# Substitutions in a minibinder against ribosomal protein bS18

The target is small ribosomal subunit protein bS18 from *Thermodesulfobacterium geofontis*.

Target sequence: MDDILNIKRRFLTRKKICKFCVDPNLKIDYKNPEILKPFLNEKGMIIHRKQTGTCAYHQRRLSIAIKRARIMALLPFAADIEME

Starting binder sequence: SEEEEEVDEVVEAVVKIIKEVRESLKPKPGPTRERQIRRPEKVLRRKLKKKENKDKLKKFRKLLEDDGVDPDEVFEVLFELLEDFEEELEED

Backbone model:
């Protein structure tokens, strides 16, 4: 069974896989911006799921949580980040 | 007007709760950007002035007048009201 797990790990590193699908401890929560920050780029925009590998289901949940965190002033809006 | 004063009172109370919860979620206050709260405050005020949202205004007033209000109850109404928050900002 270790060979199957190693195959899955190599598959994950070769292809972008939804992190929320494979890690049950990684929960989408608007009160925890540290989990949400990696899914924002340096401009504060939500990174497209093709870049992160997030599935459509979790991308929707992620978008909702990020917008709620923005309402709570825990995450910046894209417009808050000015050009250098 | 009296209606604008009621909206202002509710907005001020909700923003205060947001700030208190925000501070409790961070290890300590860093340089706080008051401008980050101005955007949700502006949209909240605009929406509560609309007749279609008078039920939300009443909900906020009831929640804020109860002893020991639970912030999560206030936030539930807030998120429902601001569901299209970023679309509202673009119009402004």
């Amino acid at each position: 069974m270790d060979d199957i797990l190693n195959i899955k790990r190599r598959f994950l590193t070769r292809k972008k896989i939804c992190k929320f699908c494979v890690d049950p401890n990684l929960k989408i929560d608007y009160k925890n911006p540290e989990i949400l920050k990696p899914f924002l780029n340096e401009k504060g925009m939500i990174i497209h799921r093709k870049q992160t590998g997030t599935c459509a289901y979790h991308q929707r949940r992620l978008s909702i949580a990020i917008k709620r965190a923005r309402i709570m002033a825990l995450l910046p809006f894209a417009a808050d980040i000015e050009m250098e | 007007s009296e209606e604008e004063e009621e909206v202002d009172e509710v907005v001020e109370a909700v923003v205060k709760i947001i700030k208190e919860v925000r501070e409790s979620l961070k290890p300590k206050p860093g340089p706080t950007r008051e401008r980050q709260i101005r955007r949700p405050e502006k949209v909240l005020r605009r929406k509560l002035k609309k007749k279609e949202n008078k039920d939300k205004l009443k909900k906020f007033r009831k929640l804020l007048e109860d002893d020991g209000v639970d912030p999560d109850e206030v936030f539930e109404v807030l998120f429902e009201l601001l569901e299209d928050f970023e679309e509202e900002l673009e119009e402004d």

All structures and binding effects described here are computed, and none has been measured.

## 1. What do F to Y at position 85 and E to L at position 86 do?

This candidate ranks far worse than the starting design, which remains the reference. In the binder's helix 4, F85 and E86 both touch target F77, and E86 also contacts target K67 and forms a salt bridge with target R70. The candidate cannot be placed reliably on the target. Losing the charge or adding a hydroxyl could be responsible.

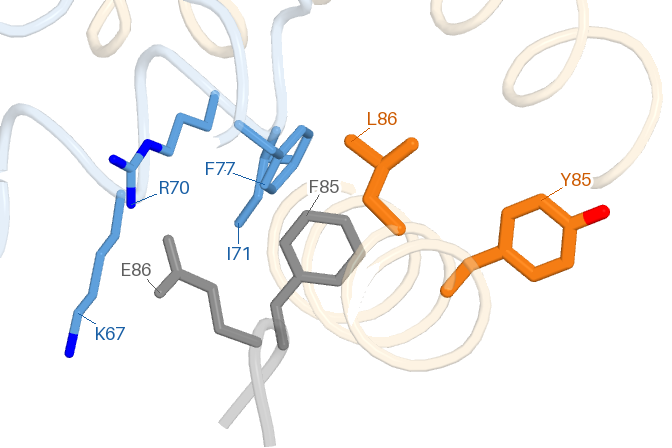
F to Y at 85 and E to L at 86 are overlaid on the reference pose near target K67, R70 and F77, with old side chains gray, new ones orange and target residues blue. In every panel, a dashed line is a polar contact in that particular model; some don't hold up in repeat predictions, and the text doesn't count them.

## 2. How does P to V at position 40 fare?

The substitution is predicted to boost binding and enters the reference. Valine, like proline, rests against target I71, while binder Q36 gains hydrogen bonds to the backbone of target R70 and L75. Q36 also meets target F77, which binder R39 leaves. Removing proline's backbone constraint may let helix 2 settle more favorably.

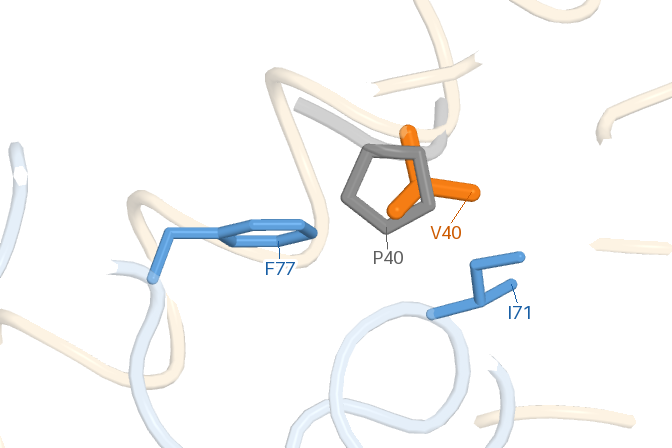
P to V at 40 is shown with target I71 and F77.

## 3. What follows from D to W at position 72?

The modelled interaction gets much weaker. Binder D72, in helix 4, forms a salt bridge with target K31, and with tryptophan no dependable pose emerges. A bulky, neutral ring is probably a poor replacement for a small acid facing lysine.

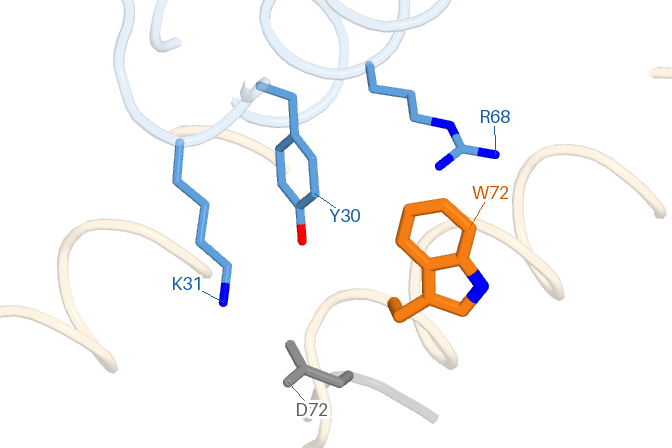
D to W at 72 is overlaid on the reference pose beside target Y30, K31 and R68.

## 4. What about I to L at position 37 with L to M at position 82?

The pair ranks better and is carried forward. Binder position 37 still contacts target A73, position 82 still contacts target I71, and binder R22 gains a hydrogen bond to the backbone of target M72. The reshaped hydrophobic side chains may fit more comfortably, though neither can be credited alone.

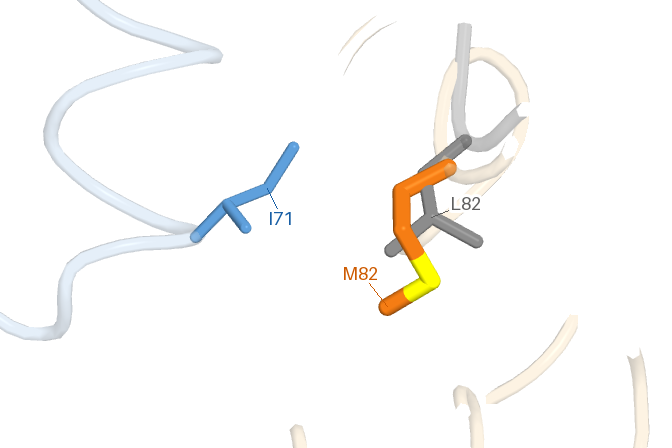
L to M at 82 appears beside target I71.

## 5. How do F to R at position 79 and E to W at position 86 affect the complex?

They are predicted to destabilize it greatly. In the reference, binder F79 nestles among target Y30, R68, I71 and M72, while binder E86 pairs with target R70. The candidate has no trustworthy placement, plausibly because it both puts a charge in an aromatic packing site and removes a salt bridge.

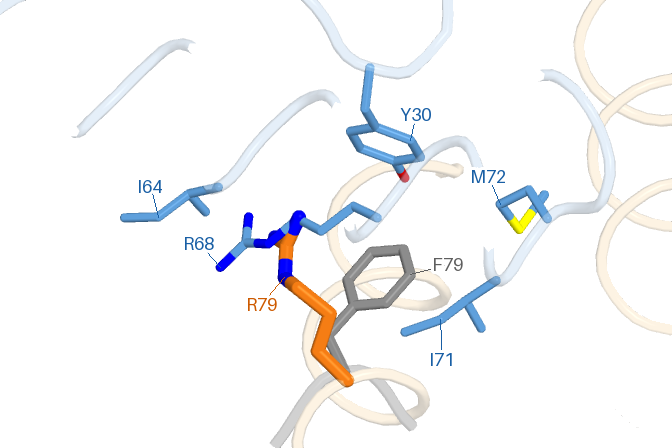
F to R at 79 is overlaid on the reference pose among target Y30, R68, I71 and M72.

## 6. What comes of R to I at position 33 with F to G at position 75?

The candidate ranks worse. Binder R33, in helix 2, runs along target A73 through P76 and hydrogen-bonds to the L74 backbone; isoleucine keeps only the A73 contact. Glycine gives up binder F75's contact with target M72 and may also loosen helix 4. Either substitution could explain the decline.

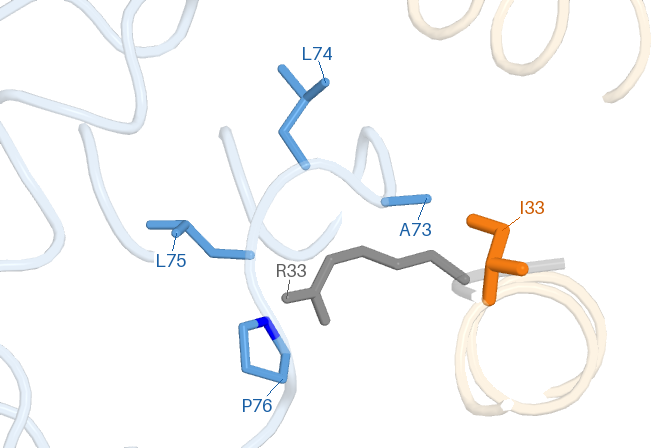
R to I at 33 is shown with target A73, L74, L75 and P76.

## 7. What does Q to F at position 36 do?

It is predicted to diminish binding. Phenylalanine touches target A73, P76 and D80, but cannot make glutamine's hydrogen bonds to the backbone of target R70 and L75. Binder R33 also loses some packing. Polar contacts with the backbone seem more valuable here than added hydrophobic surface.

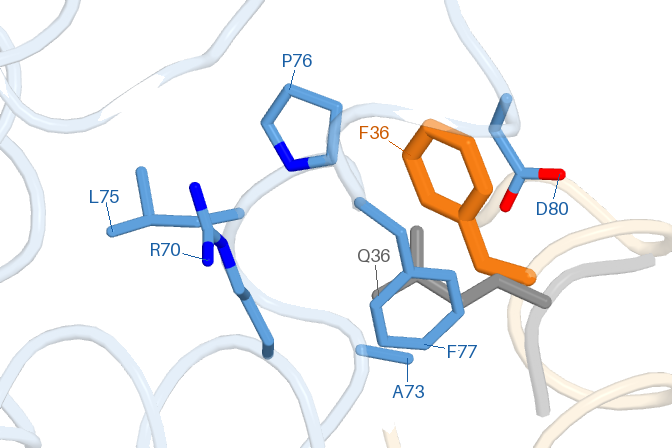
Q to F at 36 appears among target R70, A73, L75, P76 and D80.

## 8. How do P to A at position 29 and Q to N at position 36 fare?

With these, the modelled interaction gets weaker. Binder position 29, in a loop, makes no lasting target contact either way. Asparagine at 36 still touches target F77, but hydrogen-bonds to target D80 instead of the backbone of R70 and L75. Its shorter side chain may not reach glutamine's partners, although the loop substitution could contribute.

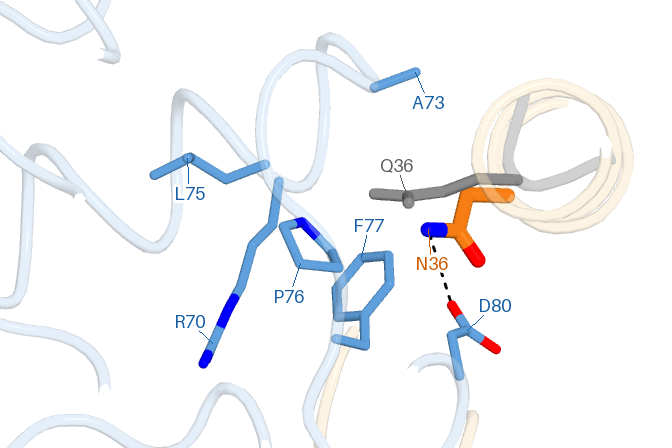
Q to N at 36 is shown with target R70, L75, F77 and D80.

## 9. What happens with R to M at position 39 and V to L at position 40?

This candidate ranks far below the reference. The binder shifts, R39's salt bridge with target D80 disappears, and L40 only grazes target M72, whereas V40 sits against target I71. The lost charge, the larger side chain at 40 or both may displace helix 2.

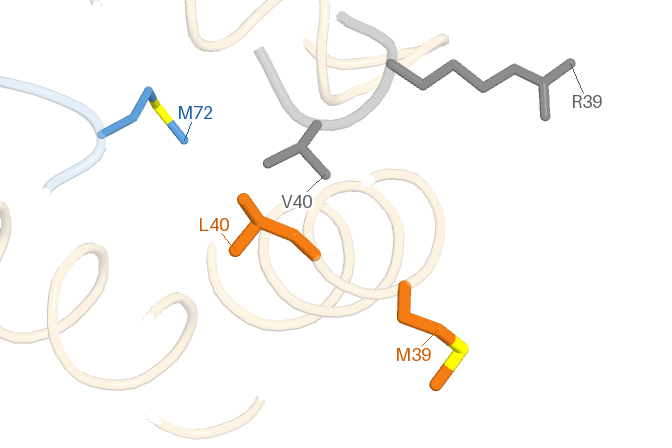
R to M at 39 and V to L at 40 appear near target M72, with the reference overlaid on the new pose.

## 10. What is the effect of F to M at position 79?

Predicted binding diminishes sharply. Methionine touches target K67 and R68 but lacks the ring's contacts with target Y30, I71 and M72. The binder moves, and its D72 loses the salt bridge with target K31. Hydrophobicity alone appears insufficient, suggesting that the broad, flat ring matters.

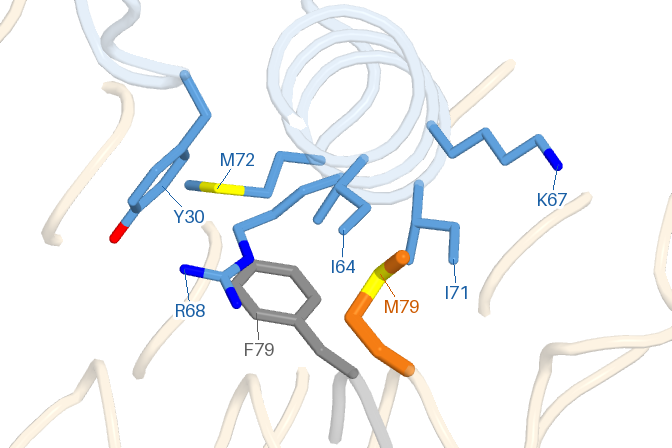
F to M at 79 is shown among target Y30, K67, R68, I71 and M72.

## 11. How does L to F at position 37 compare with the reference?

It ranks far worse. Leucine lies against target A73, whereas phenylalanine finds no steady partner in a shifted pose. Binder L25 and R33 lose packing too. The ring may fit poorly into this arrangement of helix 2, though the contacts do not reveal why.

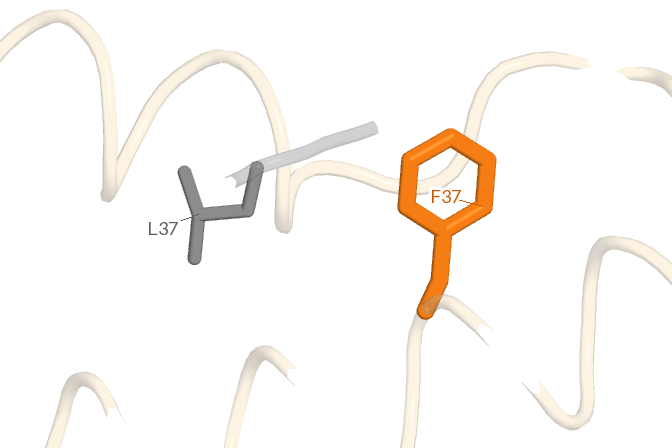
L to F at 37 is shown with the reference overlaid on the new pose and no target residue near enough to draw.

## 12. What does R to A at position 33 change?

The substitution is predicted to destabilize the complex. Alanine merely brushes target A73, giving up arginine's packing along target A73 through P76 and its backbone hydrogen bond. Made alone, this substitution suggests that arginine's reach and polar tip contribute to the interface.

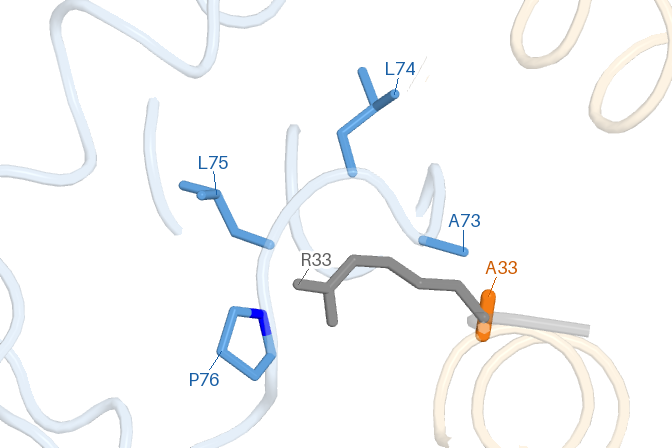
R to A at 33 appears beside target A73, L74, L75 and P76.

## 13. What follows from E to A at position 86?

The modelled interaction becomes far weaker. Alanine cannot reproduce binder E86's salt bridge with target R70 and offers less surface to target F77, and no convincing pose is found. Losing this glutamate could therefore be enough to explain candidates 1 and 5.

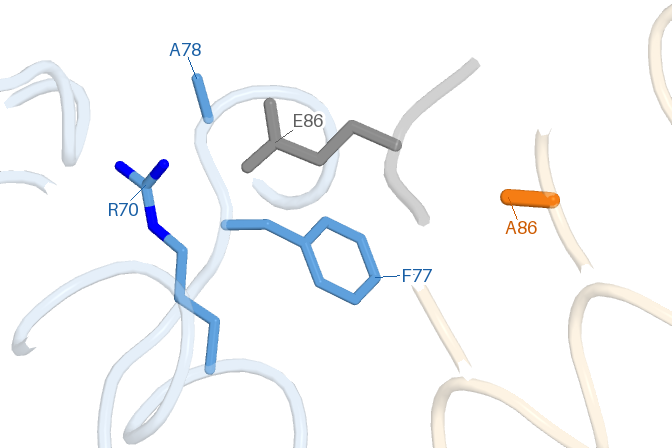
E to A at 86 is overlaid on the reference pose near target R70, F77 and A78.

## 14. What about F to I at position 79 with F to L at position 85?

Together they are predicted to diminish binding greatly. Binder F79 fills the site around target Y30 and M72, and binder F85 touches target I71 and F77. Without these rings, the binder's placement is uncertain. Smaller, branched side chains probably cover these surfaces poorly, but their effects cannot be separated.

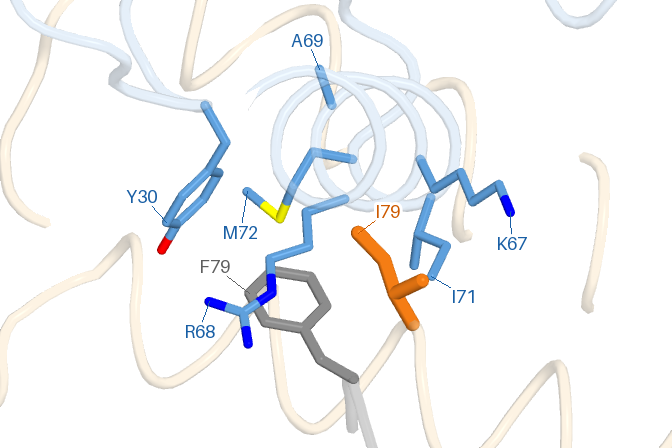
F to I at 79 is overlaid on the reference pose among target Y30, R68, I71 and M72.

## 15. How do R to K at position 33 and L to W at position 37 fare?

The pair ranks worse. Lysine leaves the target's A73 to P76 stretch for target E84, while tryptophan keeps contact with target A73, so a large ring can be accommodated at 37. New contacts from binder R22 and T32 apparently do not compensate. Positive charge alone may be insufficient at 33.

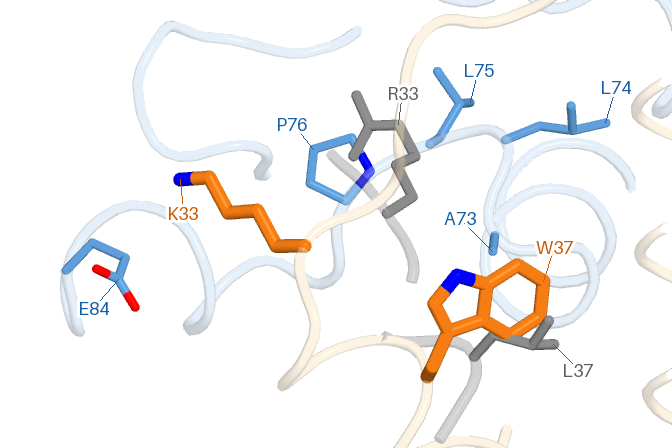
R to K at 33 and L to W at 37 appear with target A73 through P76 and E84.

## 16. What comes of E to G at position 5 with P to F at position 27?

The modelled interaction gets stronger, and this candidate becomes the reference. Binder position 5 has no steady target contact either way. In the binder's loop, P27 only skims target E34, whereas F27 lies against target L74. Binder R22 also meets L74 as binder L25 leaves it.

Binder R33 gains a salt bridge with target E82, and binder R39 a hydrogen bond to the backbone of target I81, although binder R22 loses its bond to target M72. The new hydrophobic contact is a plausible cause, but neither substitution is tested alone.

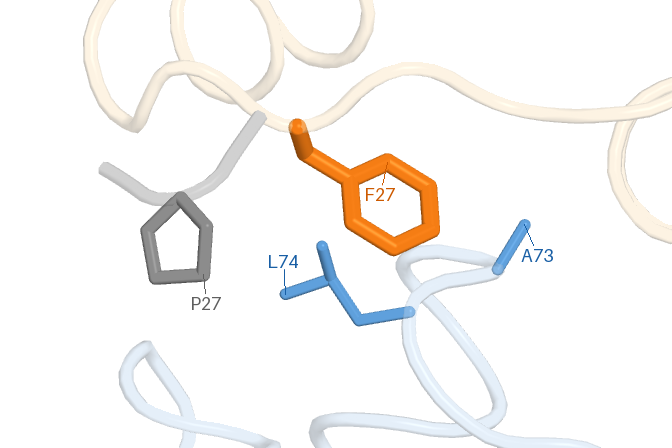
P to F at 27 appears near target A73 and L74, with the previous reference overlaid on the new pose.

## 17. What do I to Q at position 18 and V to A at position 43 do?

They are predicted to destabilize the complex severely. Binder I18, in helix 1, touches target M72, while binder V43 has no regular target partner. The candidate yields no reliable pose. A polar amide may suit methionine poorly, and alanine might weaken the binder's own packing.

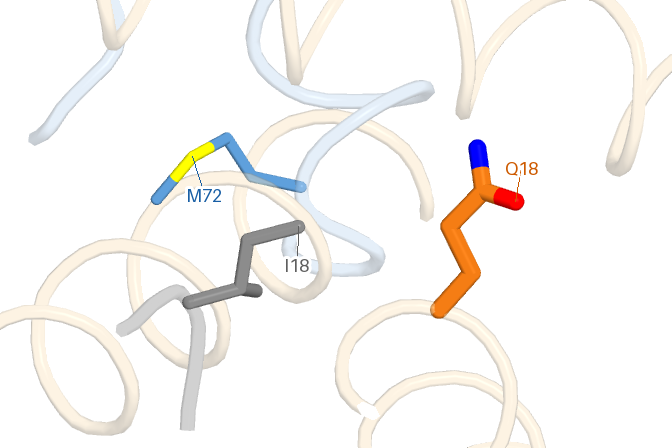
I to Q at 18 is overlaid on the reference pose beside target M72.

## 18. How does L to Q at position 89 fare?

The candidate ranks much worse. Binder L89, in helix 4, contacts target F77 and I81, and glutamine holds neither. The pose changes, breaking the salt bridges from binder R33 and R39 to target E82 and E84. A hydrophobic side chain here may help hold the target's C-terminal segment in place.

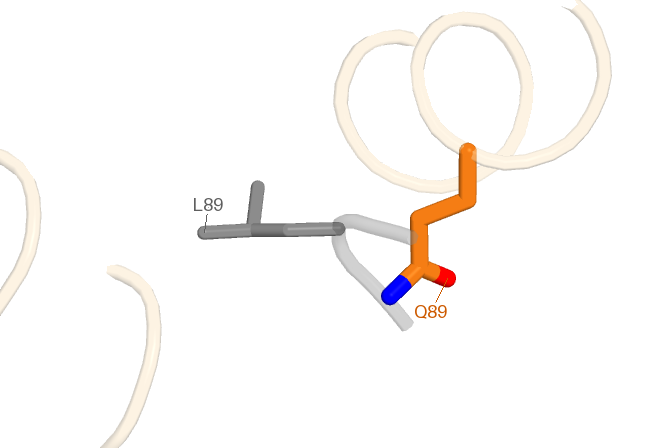
L to Q at 89 is shown with the reference overlaid on the new pose and no target residue within drawing range.

## 19. What is the effect of F to E at position 79?

A large loss of binding is predicted. Glutamate forms a salt bridge with target R68 but abandons target Y30, I71 and M72. Polar contacts also rearrange, with binder R39 trading target E84 for D80. The new charge pair apparently cannot replace the ring's packing.

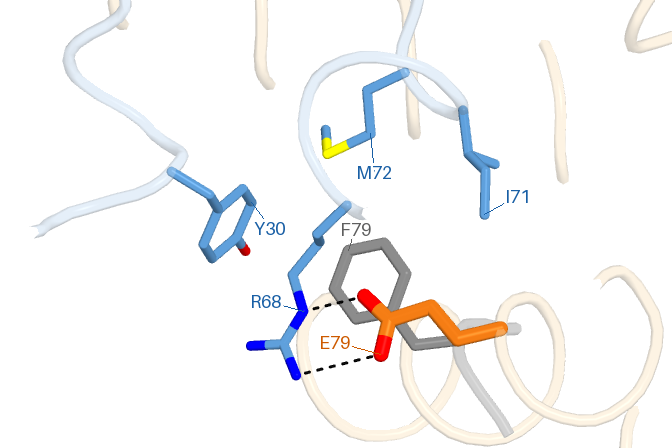
F to E at 79 appears among target Y30, R68, I71 and M72.

## What does this target want from a binder?

Candidate 16 is the best design overall and ranks far better than the start. It carries E to G at position 5, P to F at 27, I to L at 37, P to V at 40 and L to M at 82.

Final binder sequence: SEEEGEVDEVVEAVVKIIKEVRESLKFKPGPTRERQLRRVEKVLRRKLKKKENKDKLKKFRKLLEDDGVDPDEVFEVLFELMEDFEEELEED

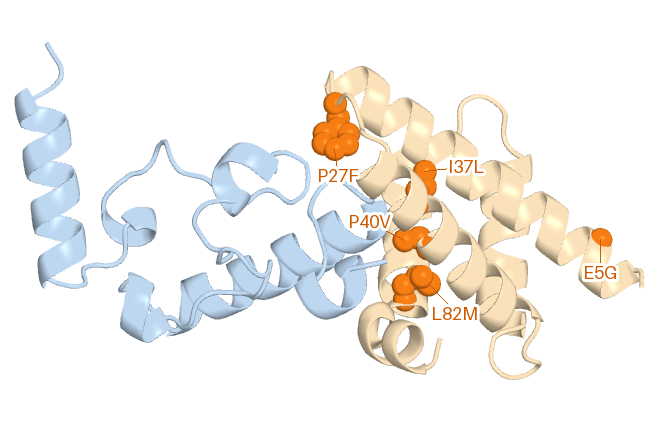
The final complex shows the target in pale blue and the binder in pale orange, with substituted side chains as orange spheres.

The predictions favor hydrophobic cover over target I71 and M72, supplied by binder I18, V21, V40, F75, L78, M82 and especially F79. Nearby, they favor binder L37 against target A73, binder F27 against target L74, and binder F85 and L89 against target F77.

Around this surface, they favor specific polar side chains. The binder's acidic D72 and E86 pair with target K31 and R70, and its R33 and R39 pair with target E82 and E84. Glutamine at binder position 36 has the reach to hydrogen-bond to the target backbone.

The predictions argue against removing those charges, replacing F79 or Q36, placing phenylalanine at 37, or making the binder's hydrophobic contacts polar, most clearly at 89. Preferences seen only in paired substitutions, including those at binder positions 18, 27, 39, 75 and 82, are less certain.